Q: How can a minibinder grip a site that combines an extended strand, whose backbone offers hydrogen bonds, with helices bearing both greasy and charged side chains? The target is a HigA family addiction module antidote from Dyella.

Target sequence: MTAIRLDPQFQLDPTQRLRSPGDVLRDDYMLPAAMTATELARRTGLPLRQVRRVIHGEPIDAECAIRFAAVFRTTALYWMVLQVEFDMARERRRHLPGGLGVR

Starting binder: MNSEDLILIFPKSDGSYLEIKPSESEEDAEEQLESFGFSEKEVKLYLKHFKNIKRVVEYDNKKAQ

Backbone model:
């Protein structure tokens, strides 16, 4: 089961580092497998430039999610959930650190 | 990895969870998220990804069959 934690009342620690899908990809999947961006591009069939952009925080789409899922044996939804969670967490953090109406 | 029913889990403030299936339409997804207290901006962020979510759900469901 793939879960999205999209609780509107969930409070984020403003010091907590948010992880994009690219951060998760690099830190939790590529590094433990000693996989380079070049190797990932080869295995996914994605252009190397696109792989590098994702690793640096650019948003992913369904195509990326599907291809990452095939390589790392996850669901494709898992990767899209990471993207949605990242976007929502960034939006909630933007209101927390500088916003008076967060509560 | 997946069941045939992909479920979005929304933790509630009392420590329980709300489980829903991804909606078939943007209108239904918008209404569901608003009823759970998501802001208009958060709803727009989800809807930005709606077509991608639908596509990956379809892909995962076909793979599970």
């Amino acid at each position: 089961m793939t879960a999205i934690r999209l609780d509107p009342q969930f409070q984020l620690d403003p010091t907590q580092r948010l992880r994009s899908p690219g951060d998760v990809l690099r830190d939790d999947y590529m590094l433990p497998a000693a996989m380079t961006a070049t190797e990932l591009a080869r295995r996914t069939g994605l252009p190397l430039r696109q792989v590098r952009r994702v690793i640096h925080g650019e948003p992913i789409d369904a195509e990326c999610a599907i291809r990452f899922a095939a390589v790392f044996r996850t669901t494709a939804l898992y990767w899209m959930v990471l993207q949605v969670e990242f976007d929502m967490a960034r939006e909630r953090r933007r209101h927390l650190p500088g916003g008076l109406g967060v509560r | 990895m997946n069941s045939e029913d992909l479920i979005l889990i929304f933790p509630k403030s009392d420590g329980s969870y709300l489980e829903i299936k991804p909606s078939e339409s943007e209108e239904d997804a918008e209404e569901q998220l608003e009823s759970f207290g998501f802001s208009e901006k958060e709803v727009k962020l989800y809807l930005k990804h709606f077509k991608n979510i639908k596509r990956v759900v379809e892909y995962d469901n076909k793979k599970a069959q």

A: The starting binder lays its first strand along the target's and rests its second helix on the helical surface. All structures and outcomes here are computed, and none is confirmed by experiment.

Q: The first step is F38->W/K41->Q/H49->L. What does it disturb?

A: Binder loop residue F38 touches target L6 and P8. In the second helix, K41 meets target E91, while H49 touches target M80, Q83 and V84 and hydrogen-bonds to D87. Predicted affinity decreases. W38 moves to target M88, Q41 grazes E91, and L49 keeps only V84, so thinner packing may be responsible.

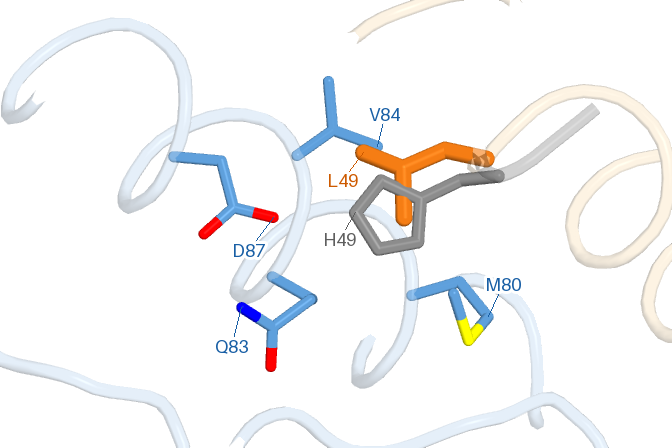
Binder H49->L beside target M80, Q83, V84 and D87, with the old side chain gray, the new orange and target residues blue. Dashes in these pictures mark polar contacts in a single prediction; some don't hold up in repeat predictions, and the text doesn't count them.

Q: What about D5->N/S13->P, in the binder's loops?

A: D5 has no stable partner, and S13 hydrogen-bonds to target Q9. The pair is predicted to be harmless, but is not kept. Neither replacement holds a contact, suggesting that bond is dispensable.

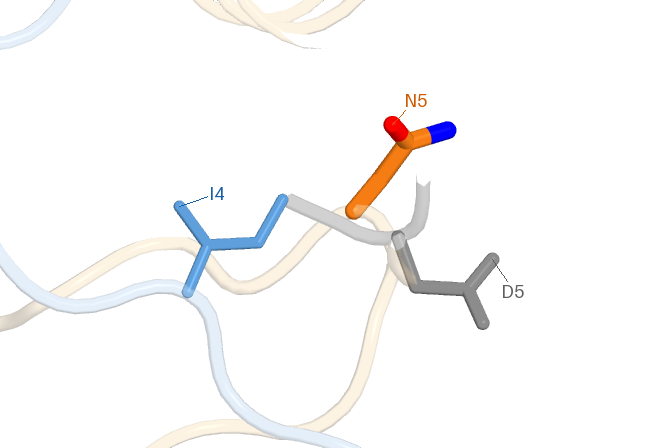
Binder D5->N near target I4.

Q: And E19->I/F38->M?

A: E19, on the binder's second strand, makes no lasting contact; F38 touches target L6 and P8. Computed binding stays level, and the parent sequence stands. I19 reaches target I4 and M38 brushes M88, but the pose shifts and some strand pairing goes, perhaps cancelling any gain.

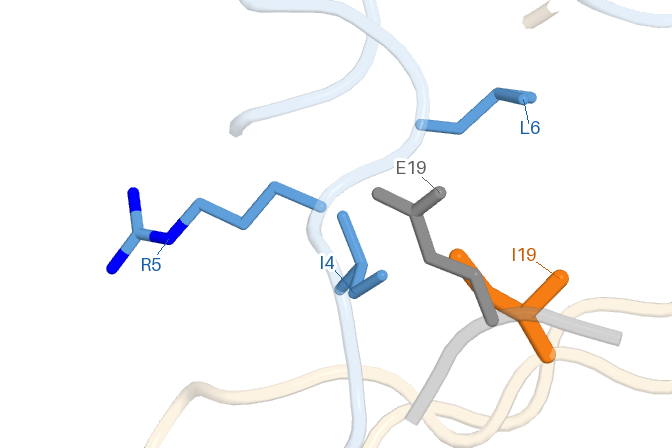
Binder E19->I near target I4, R5 and L6, with the old binder overlaid on the new pose.

Q: How does F38->L/K41->R/Y59->S fare?

A: Besides F38's contacts, this alters K41 against target E91 and helical Y59 against target I66 and A76. It is predicted to be tolerated, without being adopted. L38 disengages and S59 retains only I66. R41 forms a salt bridge with E91, possibly offset by repulsion from target R94.

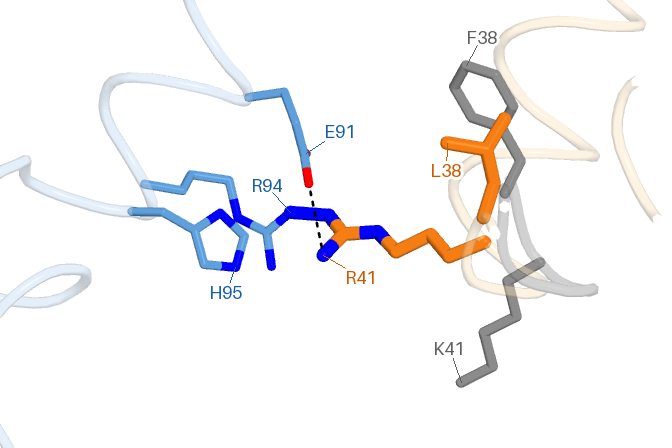
Binder K41->R/F38->L with target E91, R94 and H95, the old binder overlaid on the new pose.

Q: What happens with L6->F/E42->D/V56->I?

A: Binder strand residue L6 grazes target L77. On the helix, E42 salt-bridges to target R92, and V56 sits among target A62, A76, L77 and M80. Computed binding goes down sharply. F6 reaches target T2 and I4, D42 meets M88, and I56 adds I66, but salt bridges to target R92 and E63 disappear. The added bulk may unsettle the helix.

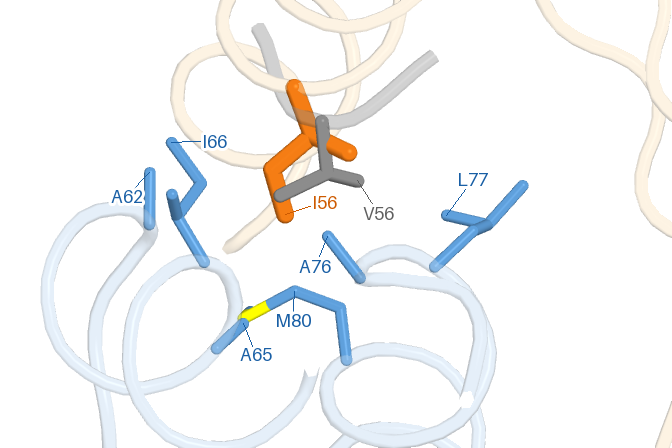
Binder V56->I among target A62, I66, A76, L77 and M80.

Q: And F10->I/S13->N?

A: F10, on the binder's first strand, touches target L6, and S13 bonds to target Q9. The ranking hardly moves, so neither mutation is retained. N13 skims target F10 and R92. I10 still covers target L6, suggesting that contact needs no aromatic ring.

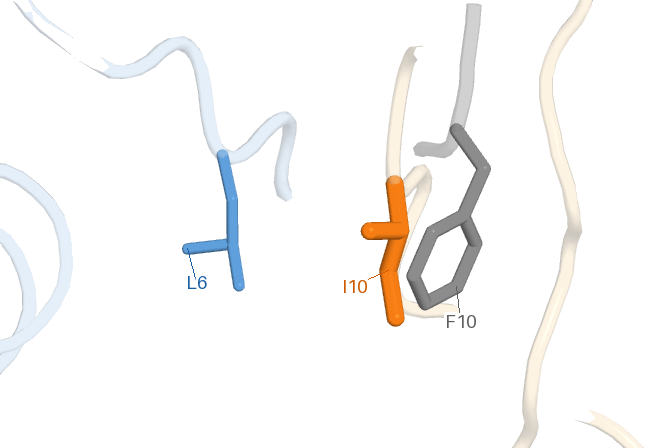
Binder F10->I beside target L6, with the old binder overlaid on the new pose.

Q: What does Y17->G/F38->Y/L45->Y do?

A: Binder Y17, on the second strand, hydrogen-bonds to target R5; F38 touches target L6 and P8; helical L45 lies against target D87 and E91. The step is predicted to be harmful. Y45 keeps those partners, Y38 meets target M88, and G17 loses contact. The pose shifts and binder I9 loses its backbone bond to target I4, a plausible cause.

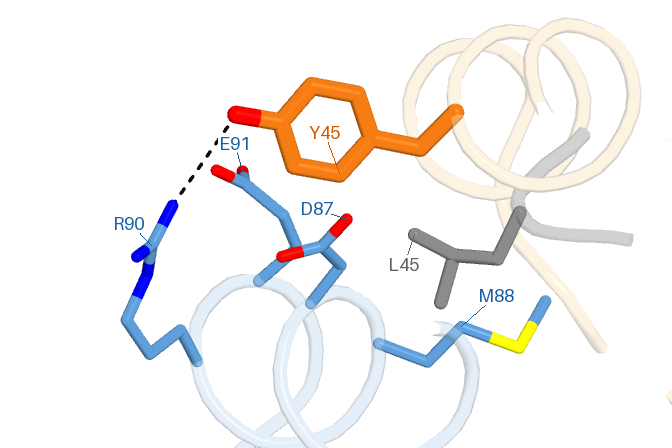
Binder L45->Y near target D87, M88, R90 and E91.

Q: What about D5->N/H49->I?

A: D5 is unengaged, while H49 touches target M80, Q83 and V84 and bonds to D87. Predicted affinity increases greatly, and this becomes the parent sequence. N5 makes a backbone bond with target T2, I49 spans target L6 and V84, and binder I53 gains target L77 and M80. Isoleucine probably suits this greasy junction between strand and helix. Neither mutation is isolated, though, and the earlier steps containing N5 or L49 bring no gain.

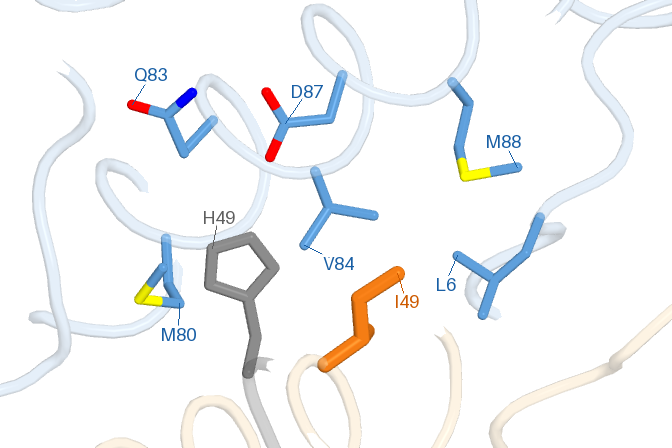
Binder H49->I among target L6, M80, V84 and D87.

Q: How does L6->M/V56->I compare with that?

A: Binder L6 now touches target T2, I4 and L77, and V56 still faces target A62, A76, L77 and M80. The variant ranks far worse. M6 keeps only I4, and binder I56 and I53 both lose L77. Crowding at position 56 is plausible, although position 6 again changes alongside it.

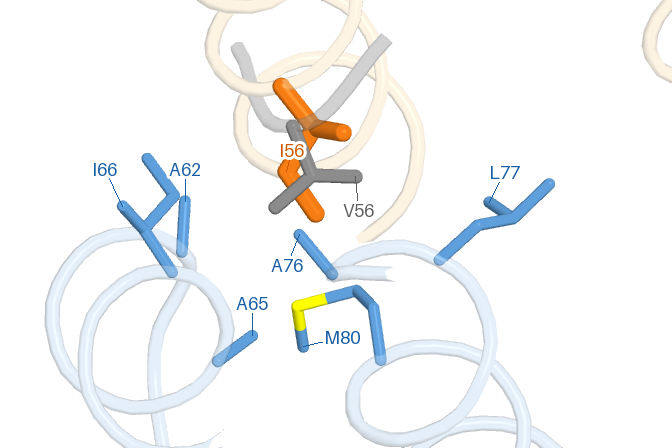
Binder V56->I beside target A62, A76, L77 and M80.

Q: And M1->Y/P11->I/V57->K?

A: Binder M1 has no regular partner, P11 rests on target L6 and D7, and V57 grazes target L77. These are predicted to be damaging together. Y1 gains target L77, Y78 and V81, but I11 and K57 hold nothing. The pose moves and backbone bonds to target T2, I4 and L6 break, probably outweighing the new packing.

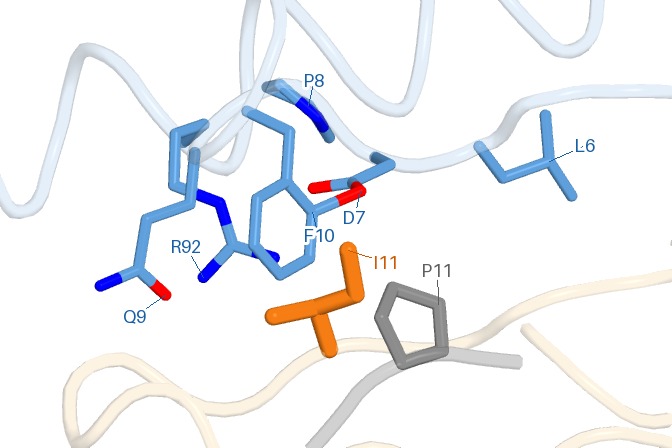
Binder P11->I near target L6, D7, P8 and Q9.

Q: What comes of N5->L/I53->Y/V56->M?

A: N5 bonds to the backbone of target T2, while I53 and V56 share the patch around target L77 and M80. Predicted affinity decreases steeply. No reliable binding arrangement emerges, so contacts cannot explain it, though the larger helix residues may not fit.

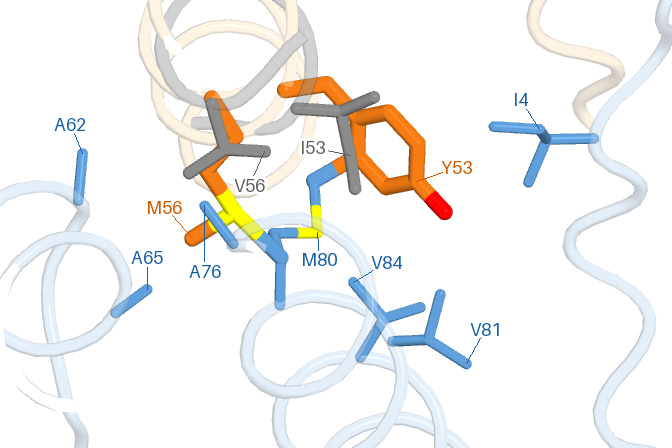
Binder V56->M/I53->Y with target I4, A62, A76, M80 and V84.

Q: And N52->R/I53->L, both in that helix?

A: N52 hydrogen-bonds to the backbone of target A62 and touches M80; I53 covers target L77 and M80. This ranks worse. R52 keeps M80 without the bond, and L53 trades L77 for target I4 and V84. Losing the short polar anchor may matter.

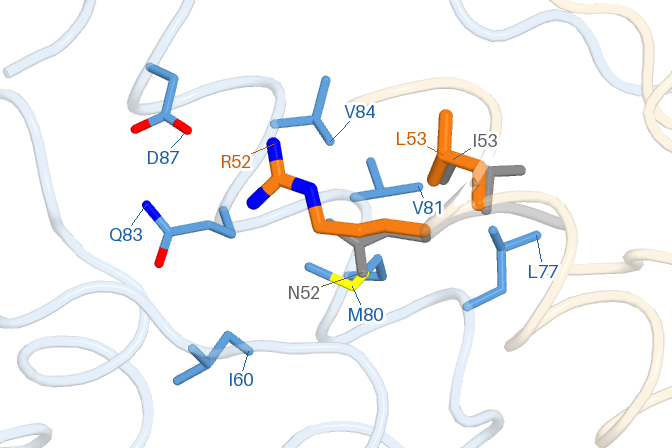
Binder I53->L/N52->R near target L77, M80 and V84.

Q: What about I9->L/L45->F?

A: I9 touches target A3 and R5 and pairs with the backbone of I4 and L6; L45 only brushes target M88. Computed binding goes up, and both mutations enter the parent sequence. L9 preserves the same contacts, while F45 spreads over target D87, M88, E91, L100 and V102. The broad ring is the likelier contributor, but is not tested alone.

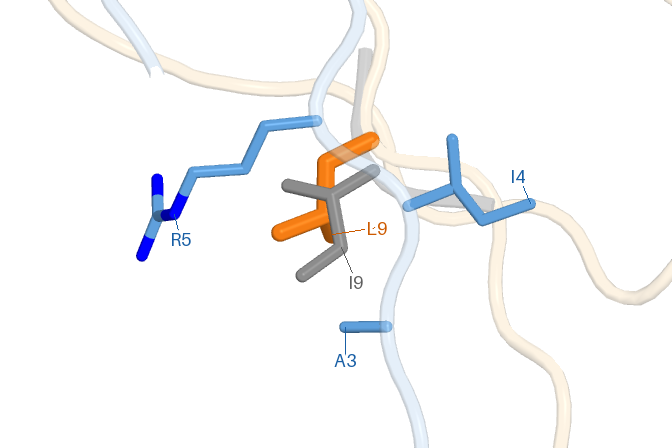
Binder I9->L beside target A3, I4 and R5.

Q: How does L6->V/P11->G/V56->A fare?

A: Binder L6 touches target T2 and I4, P11 meets target L6 and D7, and V56 contacts target A62, A76, L77 and M80. The combination is predicted to be helpful and is carried forward. V6 keeps I4, A56 keeps only A76, and G11 gains a backbone bond with target L6. Binder N2 also bonds to target T2. Glycine has the backbone NH that proline lacks, so longer strand pairing may help, as may reduced crowding.

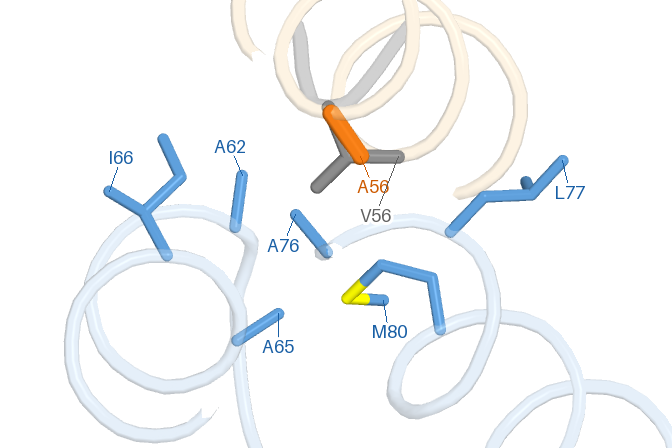
Binder V56->A among target A62, A76, L77 and M80.

Q: And K12->S/R55->K?

A: Strand residue K12 skims target Q9, and helical R55 lies on target A62 and I66. Predicted affinity is essentially unchanged, leaving the parent sequence in place. S12 still skims Q9 and K55 keeps only A62, so the I66 contact seems minor.

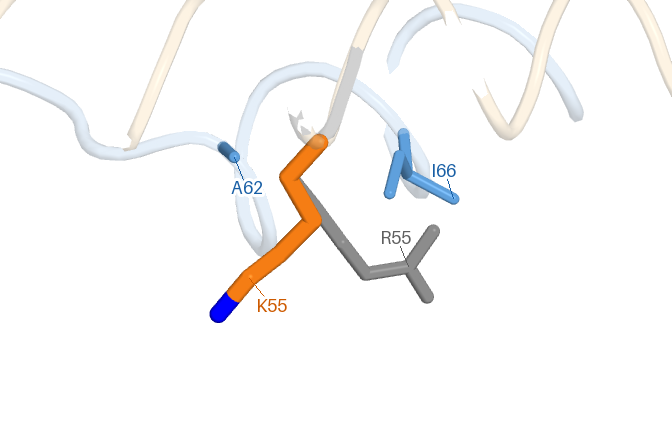
Binder R55->K beside target A62 and I66.

Q: What does I7->F/I53->T/D60->W do?

A: I7 touches target M1 and A3 and pairs with T2 and I4. I53 contacts target I4, L77 and M80, while D60 touches target T75 and hydrogen-bonds to the backbone of A76 and L77. The step is predicted to be severely damaging, with no trustworthy pose. Lost packing, lost hydrogen bonds or excess bulk could each contribute.

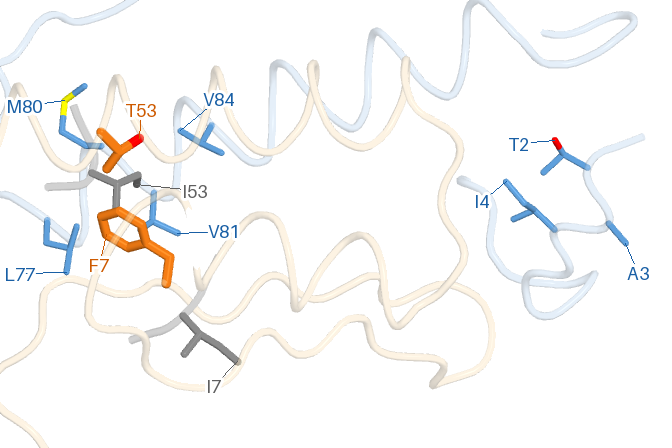
Binder I7->F/I53->T with target T2, A3, I4, L77 and M80.

Q: Which design ranks best overall?

A: The one carrying D5->N/L6->V/I9->L/P11->G/L45->F/H49->I/V56->A. It ranks far better than the start, with a confidently predicted interface.

Final binder: MNSENVILLFGKSDGSYLEIKPSESEEDAEEQLESFGFSEKEVKFYLKIFKNIKRAVEYDNKKAQ

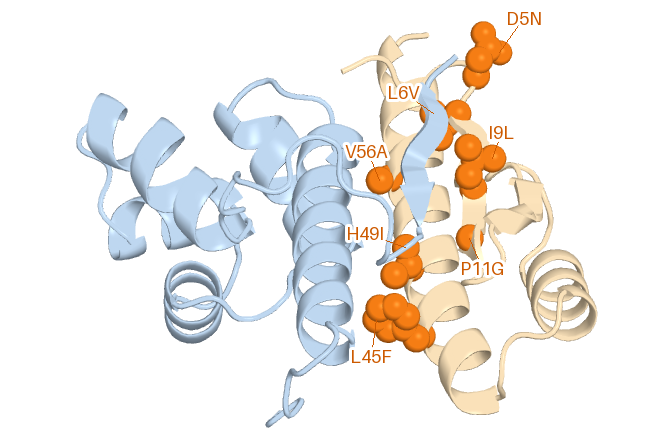
The whole final complex, with the target pale blue, the binder pale orange and side chains that differ from the start as orange spheres.

Q: So what does this target want from a binder?

A: The predictions favor extended backbone pairing with target T2, I4 and L6, supplied by binder N5, I7, L9 and G11. On the binder's helix, they favor isoleucines at 49 and 53 against target I4, L6, L77 and M80, and phenylalanine at 45 against target M88 and E91. Short polar side chains, binder N52 and D60, anchor the helix to target backbone, and position 56 appears best kept small.

Binder positions 12, 13 and 55 look more forgiving. The predictions disfavor steps that enlarge positions 6 and 56, replace I53 or the polar anchors, or trade much of the strand pairing for side-chain contacts. Since the mutations come in groups, each single-position preference remains an inference.